# Recognizing an acidic and aromatic helical surface

The site on this DUF2508 domain-containing protein from Bacillales poses a mixed chemical problem. Its helices display aromatic and aliphatic side chains among many carboxylates, so a binder must cover nonpolar surface while leaving the neighboring charges with water or a suitable partner. The binder here is a 75-residue miniprotein that meets the site with its second and third helices. All structures are modeled, and every verdict on binding is a prediction drawn from those models rather than a measurement.

Target sequence: MGWLNGLRRQNGKEQEEAQEEHWDVFTEVRKAHMEWERAHLMFDEAVGQDQIDYAIFILEAAERKYQIHLKHAKRIGLNRDRL

Starting binder, the first running best: QSIPEIVLRGIERTVRAFRRTGDLSDALKREHIKVRRQLDAMEGVTNEQEVQALSAVTSAARRAAALIELRDAQQ

In silico complex, binder last:
């Protein structure tokens, strides 16, 4: 009987750890998307060629960061709608 | 209008504006804002689809502009 209780506790711990990993990865994807949104505010405010050029580089970096985190989410099976 | 159609027209407008003015950064800003506004007016566009669509416009237009400049430099 005790070894069955140990198996139940280990399965619950493993499921809880997987849910925490999914939550951490989900949070990083959402954070990266918010940074992408902020880059758009910078882009909207940029005036003149130099400011616009800099803002485009910042936006492209934010796009890449989002894609990296999204790729990680897909690799671990995370498939929530709001990614 | 579909997301691929919006993206293709966004690329076309960006390249056309660049050829007219020589200012890729301004062309990208102007057309990027229009593409995003079009996507925002659609229902059911995911964050992934929006980011991918806007990235595709920027990447393709910058690549096209580089090829145009290479061609012109060979003249």
């Amino acid at each position: 009987m005790g070894w069955l209780n140990g198996l139940r506790r280990q399965n619950g711990k493993e499921q809880e750890e997987a849910q925490e990993e999914h939550w951490d990865v989900f949070t990083e994807v959402r954070k990266a998307h918010m940074e992408w949104e902020r880059a758009h505010l910078m882009f909207d405010e940029a005036v003149g060629q130099d400011q616009i050029d800099y803002a485009i580089f910042i936006l492209e970096a934010a796009e890449r960061k989002y894609q990296i985190h999204l790729k990680h989410a897909k690799r671990i099976g995370l498939n929530r709608d709001r990614l | 209008q579909s997301i691929p159609e919006i993206v293709l027209r966004g690329i076309e407008r960006t390249v056309r504006a660049f050829r007219r003015t020589g200012d890729l950064s301004d062309a990208l800003k102007r057309e990027h804002i229009k593409v995003r506004r079009q996507l925002d007016a659609m229902e059911g566009v995911t964050n992934e689809q929006e980011v991918q669509a806007l990235s595709a416009v920027t990447s393709a237009a910058r690549r096209a502009a580089a090829l145009i400049e290479l061609r012109d430099a060979q003249q």

## 1. I33L and R62E

On the binder, I33 in helix 2 grazes target D44, and R62 in helix 3 forms a salt bridge with target E60. With I33L and R62E together, predicted affinity falls sharply, and no reliable binding mode emerges. Placing a carboxylate opposite E60 is a plausible cause, although the two changes cannot be separated here.

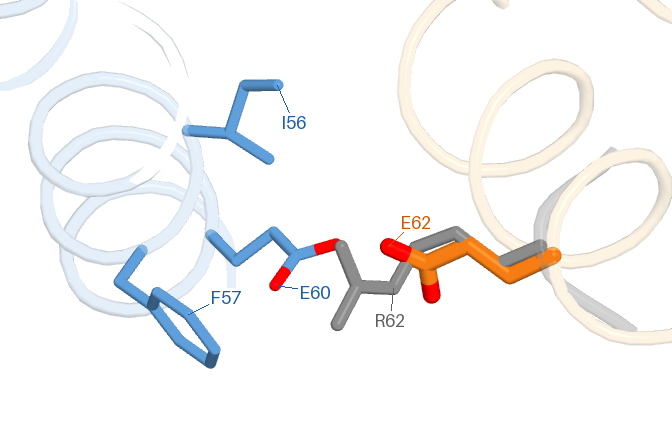
R62E overlaid on the earlier pose near target I56, F57 and E60, with the old side chain gray, the new one orange and target residues blue. The close-ups each come from a single predicted structure, whose polar contacts are dashed; only those that persist from model to model count as bonds in the text.

## 2. R62N

R62N alone replaces the arginine paired with target E60 by a short, neutral amide. Predicted affinity again falls steeply. The binder cannot be placed with confidence, which suggests that losing the arginine's charge and reach is costly even without added repulsion.

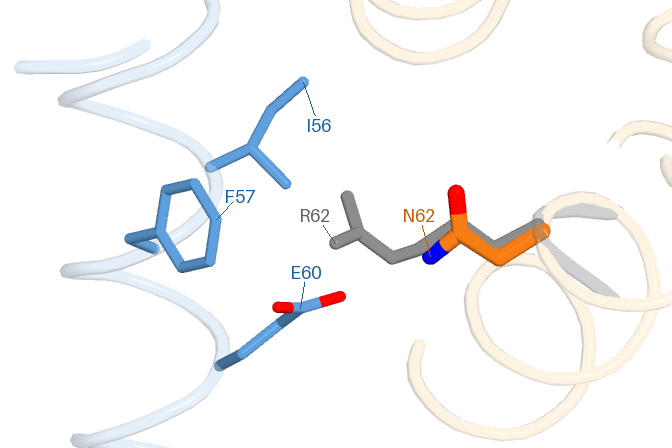
R62N overlaid on the earlier pose beside target I56, F57 and E60.

## 3. R36M

Binder R36, in helix 2, lies against target W36 and H40, hydrogen-bonds to H40 and forms a salt bridge with E37. With R36M, predicted affinity falls. Methionine still rests on both rings but makes neither polar contact, so packing is probably only part of what the arginine supplies.

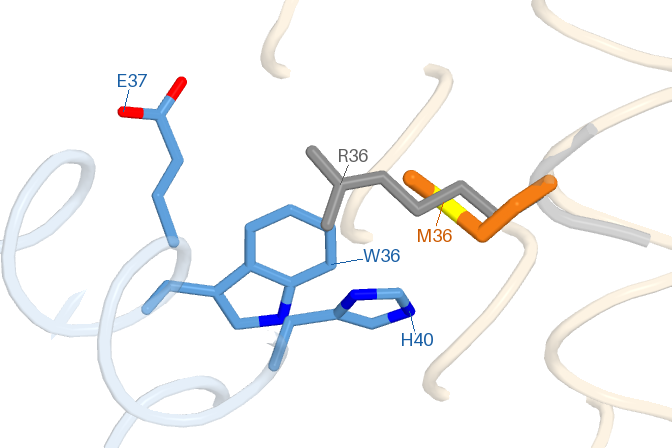
R36M with target W36, E37 and H40.

## 4. E48W and R62M

Binder E48, in helix 3, pairs with target K74, touches L70 and hydrogen-bonds through its backbone to Y66. This candidate combines E48W with R62M, which replaces the partner of target E60. A large fall in predicted affinity follows, and the complex has no dependable geometry. Both changes remove a salt-bridging charge, and either or both could be responsible.

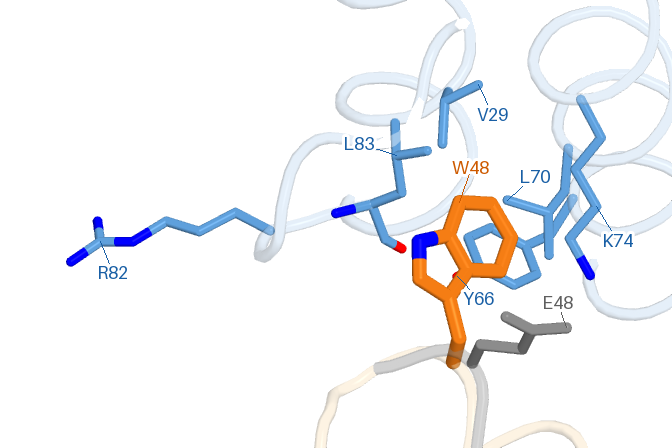
E48W overlaid on the earlier pose near target Y66, L70 and K74.

## 5. D26E and R36F

In helix 2, D26E lengthens an acid that brushes target I52, while R36F puts a ring in place of the arginine engaging target W36, E37 and H40. Predicted affinity falls. E26 remains peripheral, and F36 keeps the packing without the polar contacts, while binder H32 loses its hydrogen bond to target H40. The resemblance to R36M suggests a similar cause.

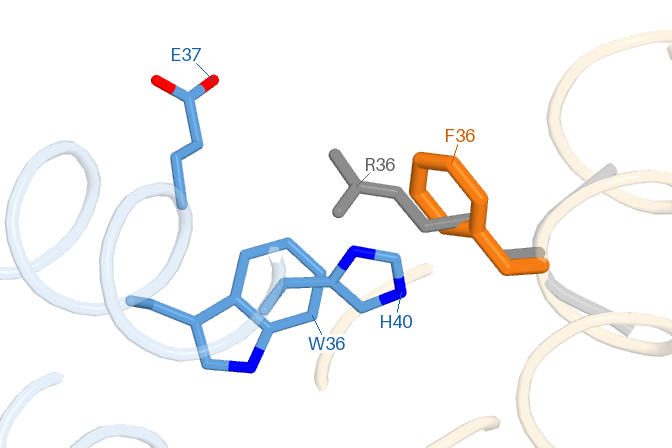
R36F with target W36, E37 and H40.

## 6. D26E

Here D26E appears alone, where the aspartate only skims target I52. Predicted affinity is essentially unchanged. Glutamate settles against I52 to no evident benefit and is not kept. This points to R36F as the likely liability in the preceding pair.

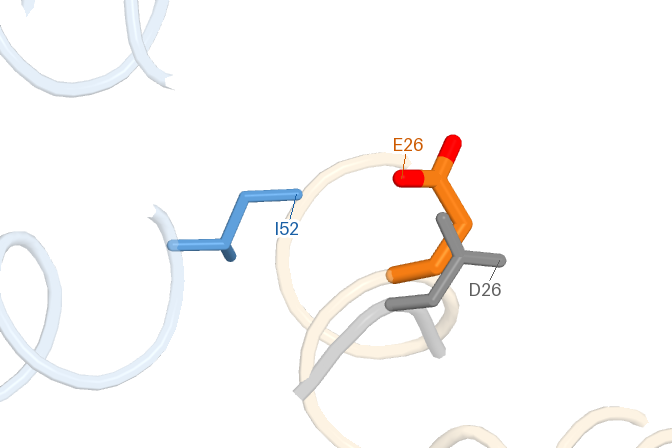
D26E beside target I52.

## 7. R36N

R36N puts a small polar residue where arginine spans target W36, E37 and H40. The fall in predicted affinity is large, and the model finds no convincing placement. Asparagine lacks the charge and is probably too short for the packing that methionine and phenylalanine preserve.

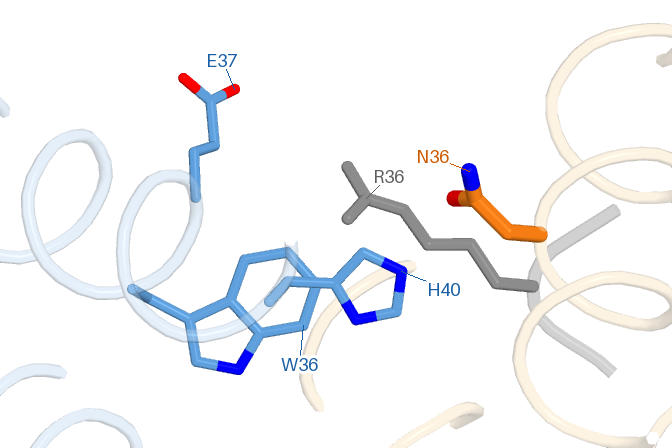
R36N with target W36, E37 and H40.

## 8. V51L

Binder V51, in helix 3, nestles among target W36, E63 and Y66. When V51L enlarges it, predicted affinity falls. Leucine retains those neighbors and reaches target Q67, and binder E48 gains a salt bridge with target R80, but binder R36 comes off target W36. The extra bulk may disturb an already close fit.

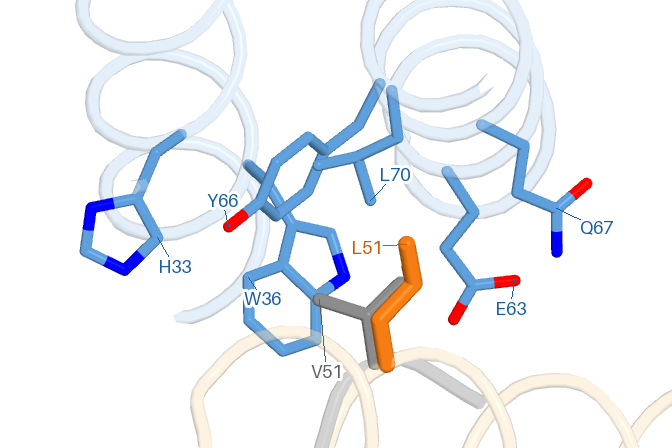
V51L among target W36, E63, Y66 and Q67.

## 9. T58L

T58L replaces a helix 3 threonine that rests against target E60. Predicted affinity rises, and this candidate becomes the running best. Leucine makes only glancing contact with target F43, L59 and E63, so the contacts do not readily explain the gain. Its greater helix propensity and nonpolar character may contribute.

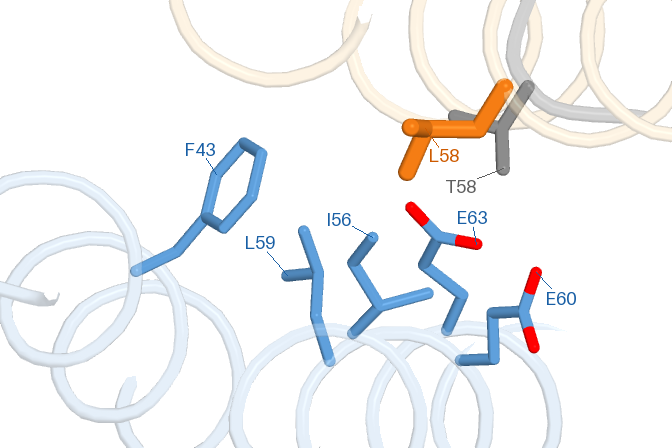
T58L with target F43, L59, E60 and E63.

## 10. K29W

Binder K29, in helix 2, runs along target F43, D44 and I52 and hydrogen-bonds to the backbone of D44 and A46. With K29W, predicted affinity falls far below that of the running best, and the binding mode becomes uncertain. A rigid indole probably cannot imitate a flexible chain that delivers an ammonium group to backbone carbonyls.

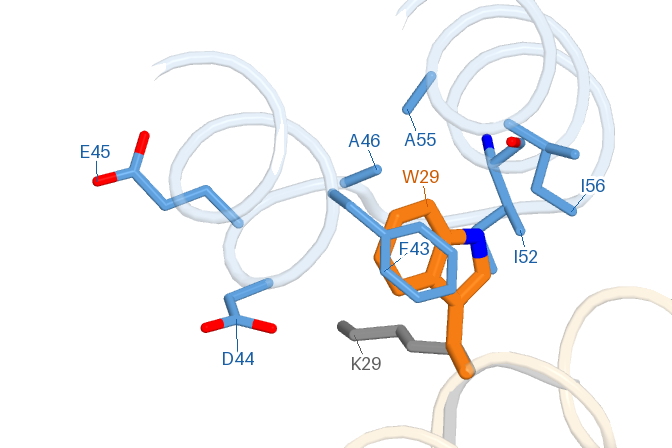
K29W overlaid on the earlier pose near target F43, D44, A46 and I52.

## 11. R36M with L58 in place

R36M recurs on the running best, where the arginine still contacts target W36, E37 and H40. Once more, predicted affinity falls. Methionine now lies against H40 only, supporting the inference that a nonpolar chain is an incomplete substitute here.

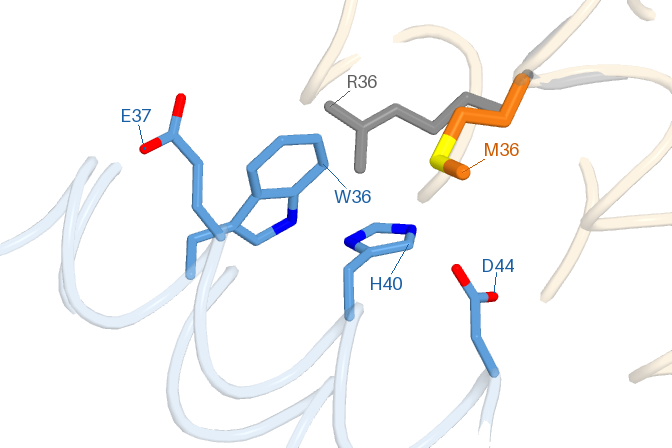
R36M with target W36, E37, H40 and D44.

## 12. K29E and I33R

K29E reverses the charge of the lysine bonded to the target backbone, and I33R, a turn farther along helix 2, replaces a residue in light contact with target D44. Predicted affinity falls heavily, with no trustworthy model of the complex. Glutamate cannot donate the lysine's hydrogen bonds, a likely penalty, though I33R may also contribute.

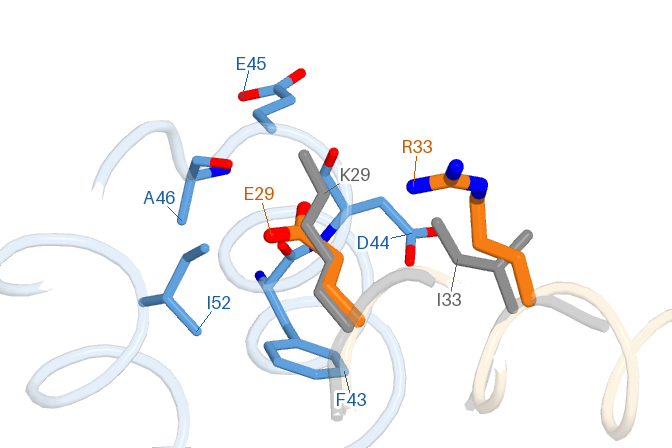
K29E and I33R overlaid on the earlier pose near target F43, D44, A46 and I52.

## 13. D40R

Binder D40, in helix 2, has no consistent contact with the target. On reversal of its charge by D40R, predicted affinity rises, and the change joins T58L in the running best. R40 forms a salt bridge with target E37, although binder R36 gives up its hydrogen bond to target H40. A long cation probably complements this acidic patch better than a carboxylate does.

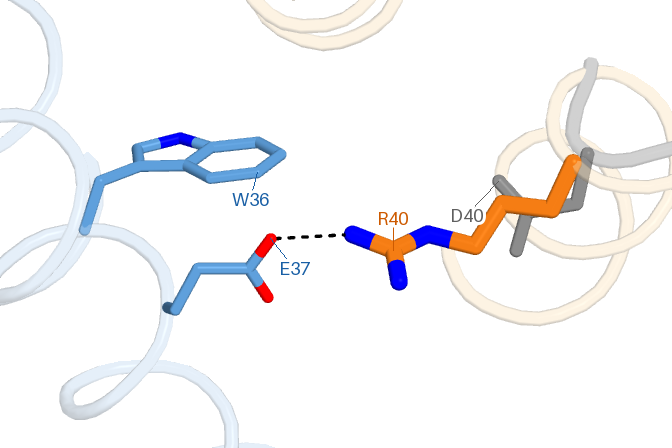
D40R beside target W36 and E37.

## 14. N47E

Binder N47, in helix 3, touches target H33 and L83 and hydrogen-bonds to the L83 backbone. N47E brings a steep fall in predicted affinity. Glutamate pairs with target R30, hydrogen-bonds to H33 and touches Y66, but the L83 contacts disappear, as does the bond from the binder's E48 backbone to Y66. The new interactions apparently fail to repay those displaced.

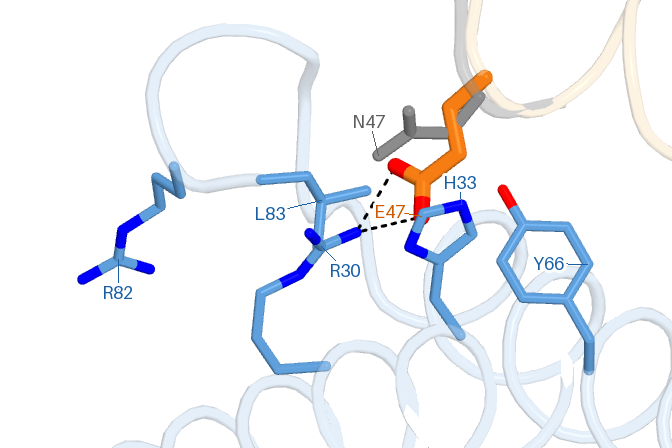
N47E with target R30, H33, Y66 and L83.

## 15. V51L with R40 and L58 in place

V51L again enlarges the valine seated among target W36, E63 and Y66. Predicted affinity falls in this setting too. Leucine reaches target Q67, and binder S55 gains a hydrogen bond to it, but binder E48 loses its backbone bond to Y66 and binder S25 leaves target Q49. Such scattered effects suggest that leucine shifts how the binder sits.

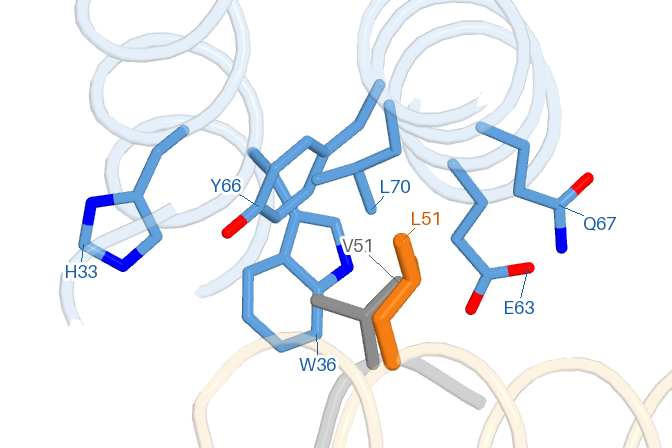
V51L with target W36, E63, Y66 and Q67.

## 16. E48D

E48D shortens the acid that pairs with target K74 and contacts Y66 and L70. Predicted affinity falls sharply. Aspartate keeps the Y66 and L70 contacts but pairs with target R80 instead. The reach to K74 may matter, as may aspartate's poorer helix propensity, but the contacts alone hardly explain so large a loss.

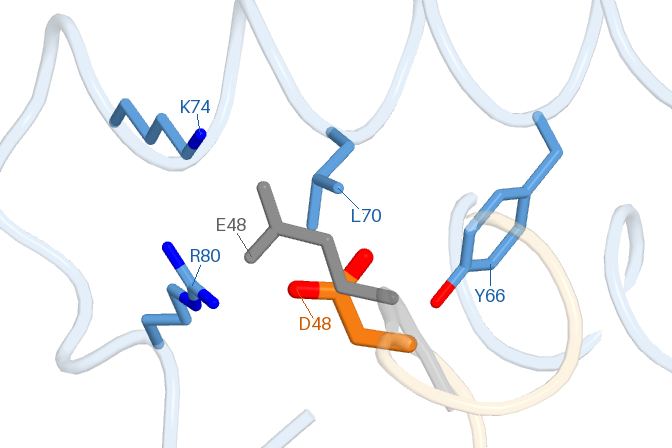
E48D with target Y66, L70, K74 and R80.

## 17. E50D

Binder E50, in helix 3, leans on target W36 close to the like charge of target E37. With E50D, predicted affinity holds about level, and the running best keeps E50. Aspartate preserves the packing and avoids E37, but binder R36 switches from E37 to target D44, and binder R40 also loses its E37 salt bridge. Gains and losses may cancel.

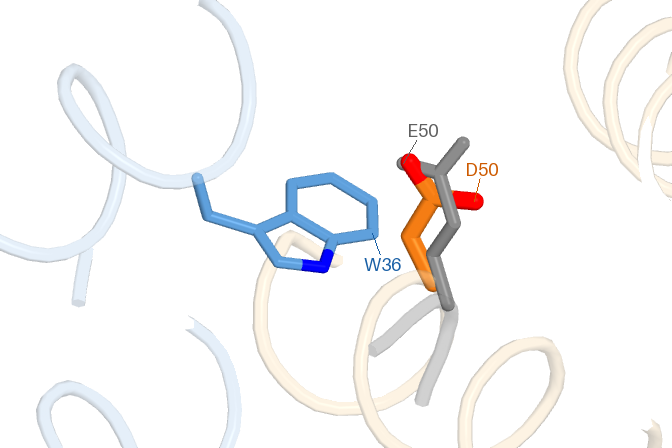
E50D beside target W36.

## 18. H32Y and S55A

Binder H32, in helix 2, hydrogen-bonds to target H40 and touches F43, while binder S55, in helix 3, hydrogen-bonds to target E63. With H32Y and S55A, predicted affinity rises, and both are kept. Tyrosine maintains the H40 bond and lies against target H40, F43 and L59. Alanine touches E63 without a hydrogen bond, and binder R36 trades target E37 for D44. Broader aromatic packing and a steadier helix are both plausible reasons, but neither change is tested alone.

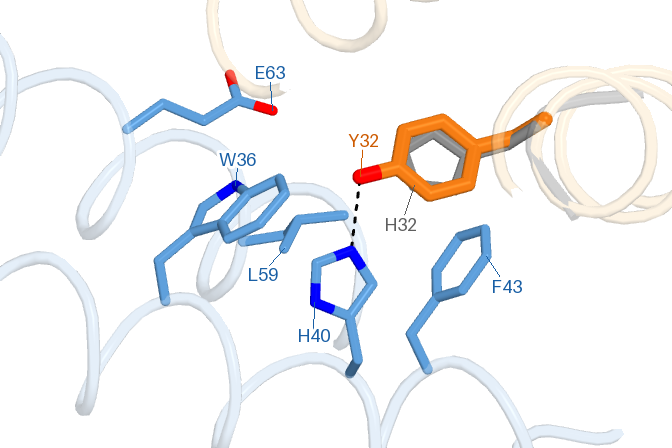
H32Y with target H40, F43 and L59.

## What the predictions favor

Candidate 18 is the best overall. It carries H32Y, D40R, S55A and T58L, with a confidently modeled interface and a predicted affinity far above that of the starting binder.

Final sequence: QSIPEIVLRGIERTVRAFRRTGDLSDALKREYIKVRRQLRAMEGVTNEQEVQALAAVLSAARRAAALIELRDAQQ

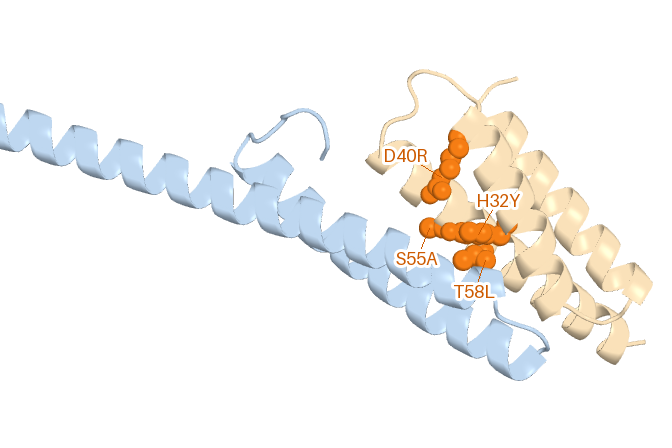
The final complex, with the target pale blue, the binder pale orange and side chains that differ from the start as orange spheres.

The predictions favor long, positively charged binder side chains: K29 reaching the target backbone at D44 and A46, R36 lying across target H40 toward E37 or D44, R40 facing target E37, and R62 facing target E60. Where the target turns basic, they favor a full-length glutamate at binder position 48, opposite target K74, beside a neutral amide at 47.

For packing, they favor a compact valine at binder position 51, which joins binder E50 and L54 against target W36. They also favor leucine at 58 and, as a pair, tyrosine at 32 with alanine at 55. Binder positions 26 and 50 accept either acid.

The changes to avoid, on these predictions, are removing the cations at 29, 36 or 62, enlarging 51 to leucine, shortening 48 and placing glutamate at 47. A new contact is best judged together with the contacts it displaces.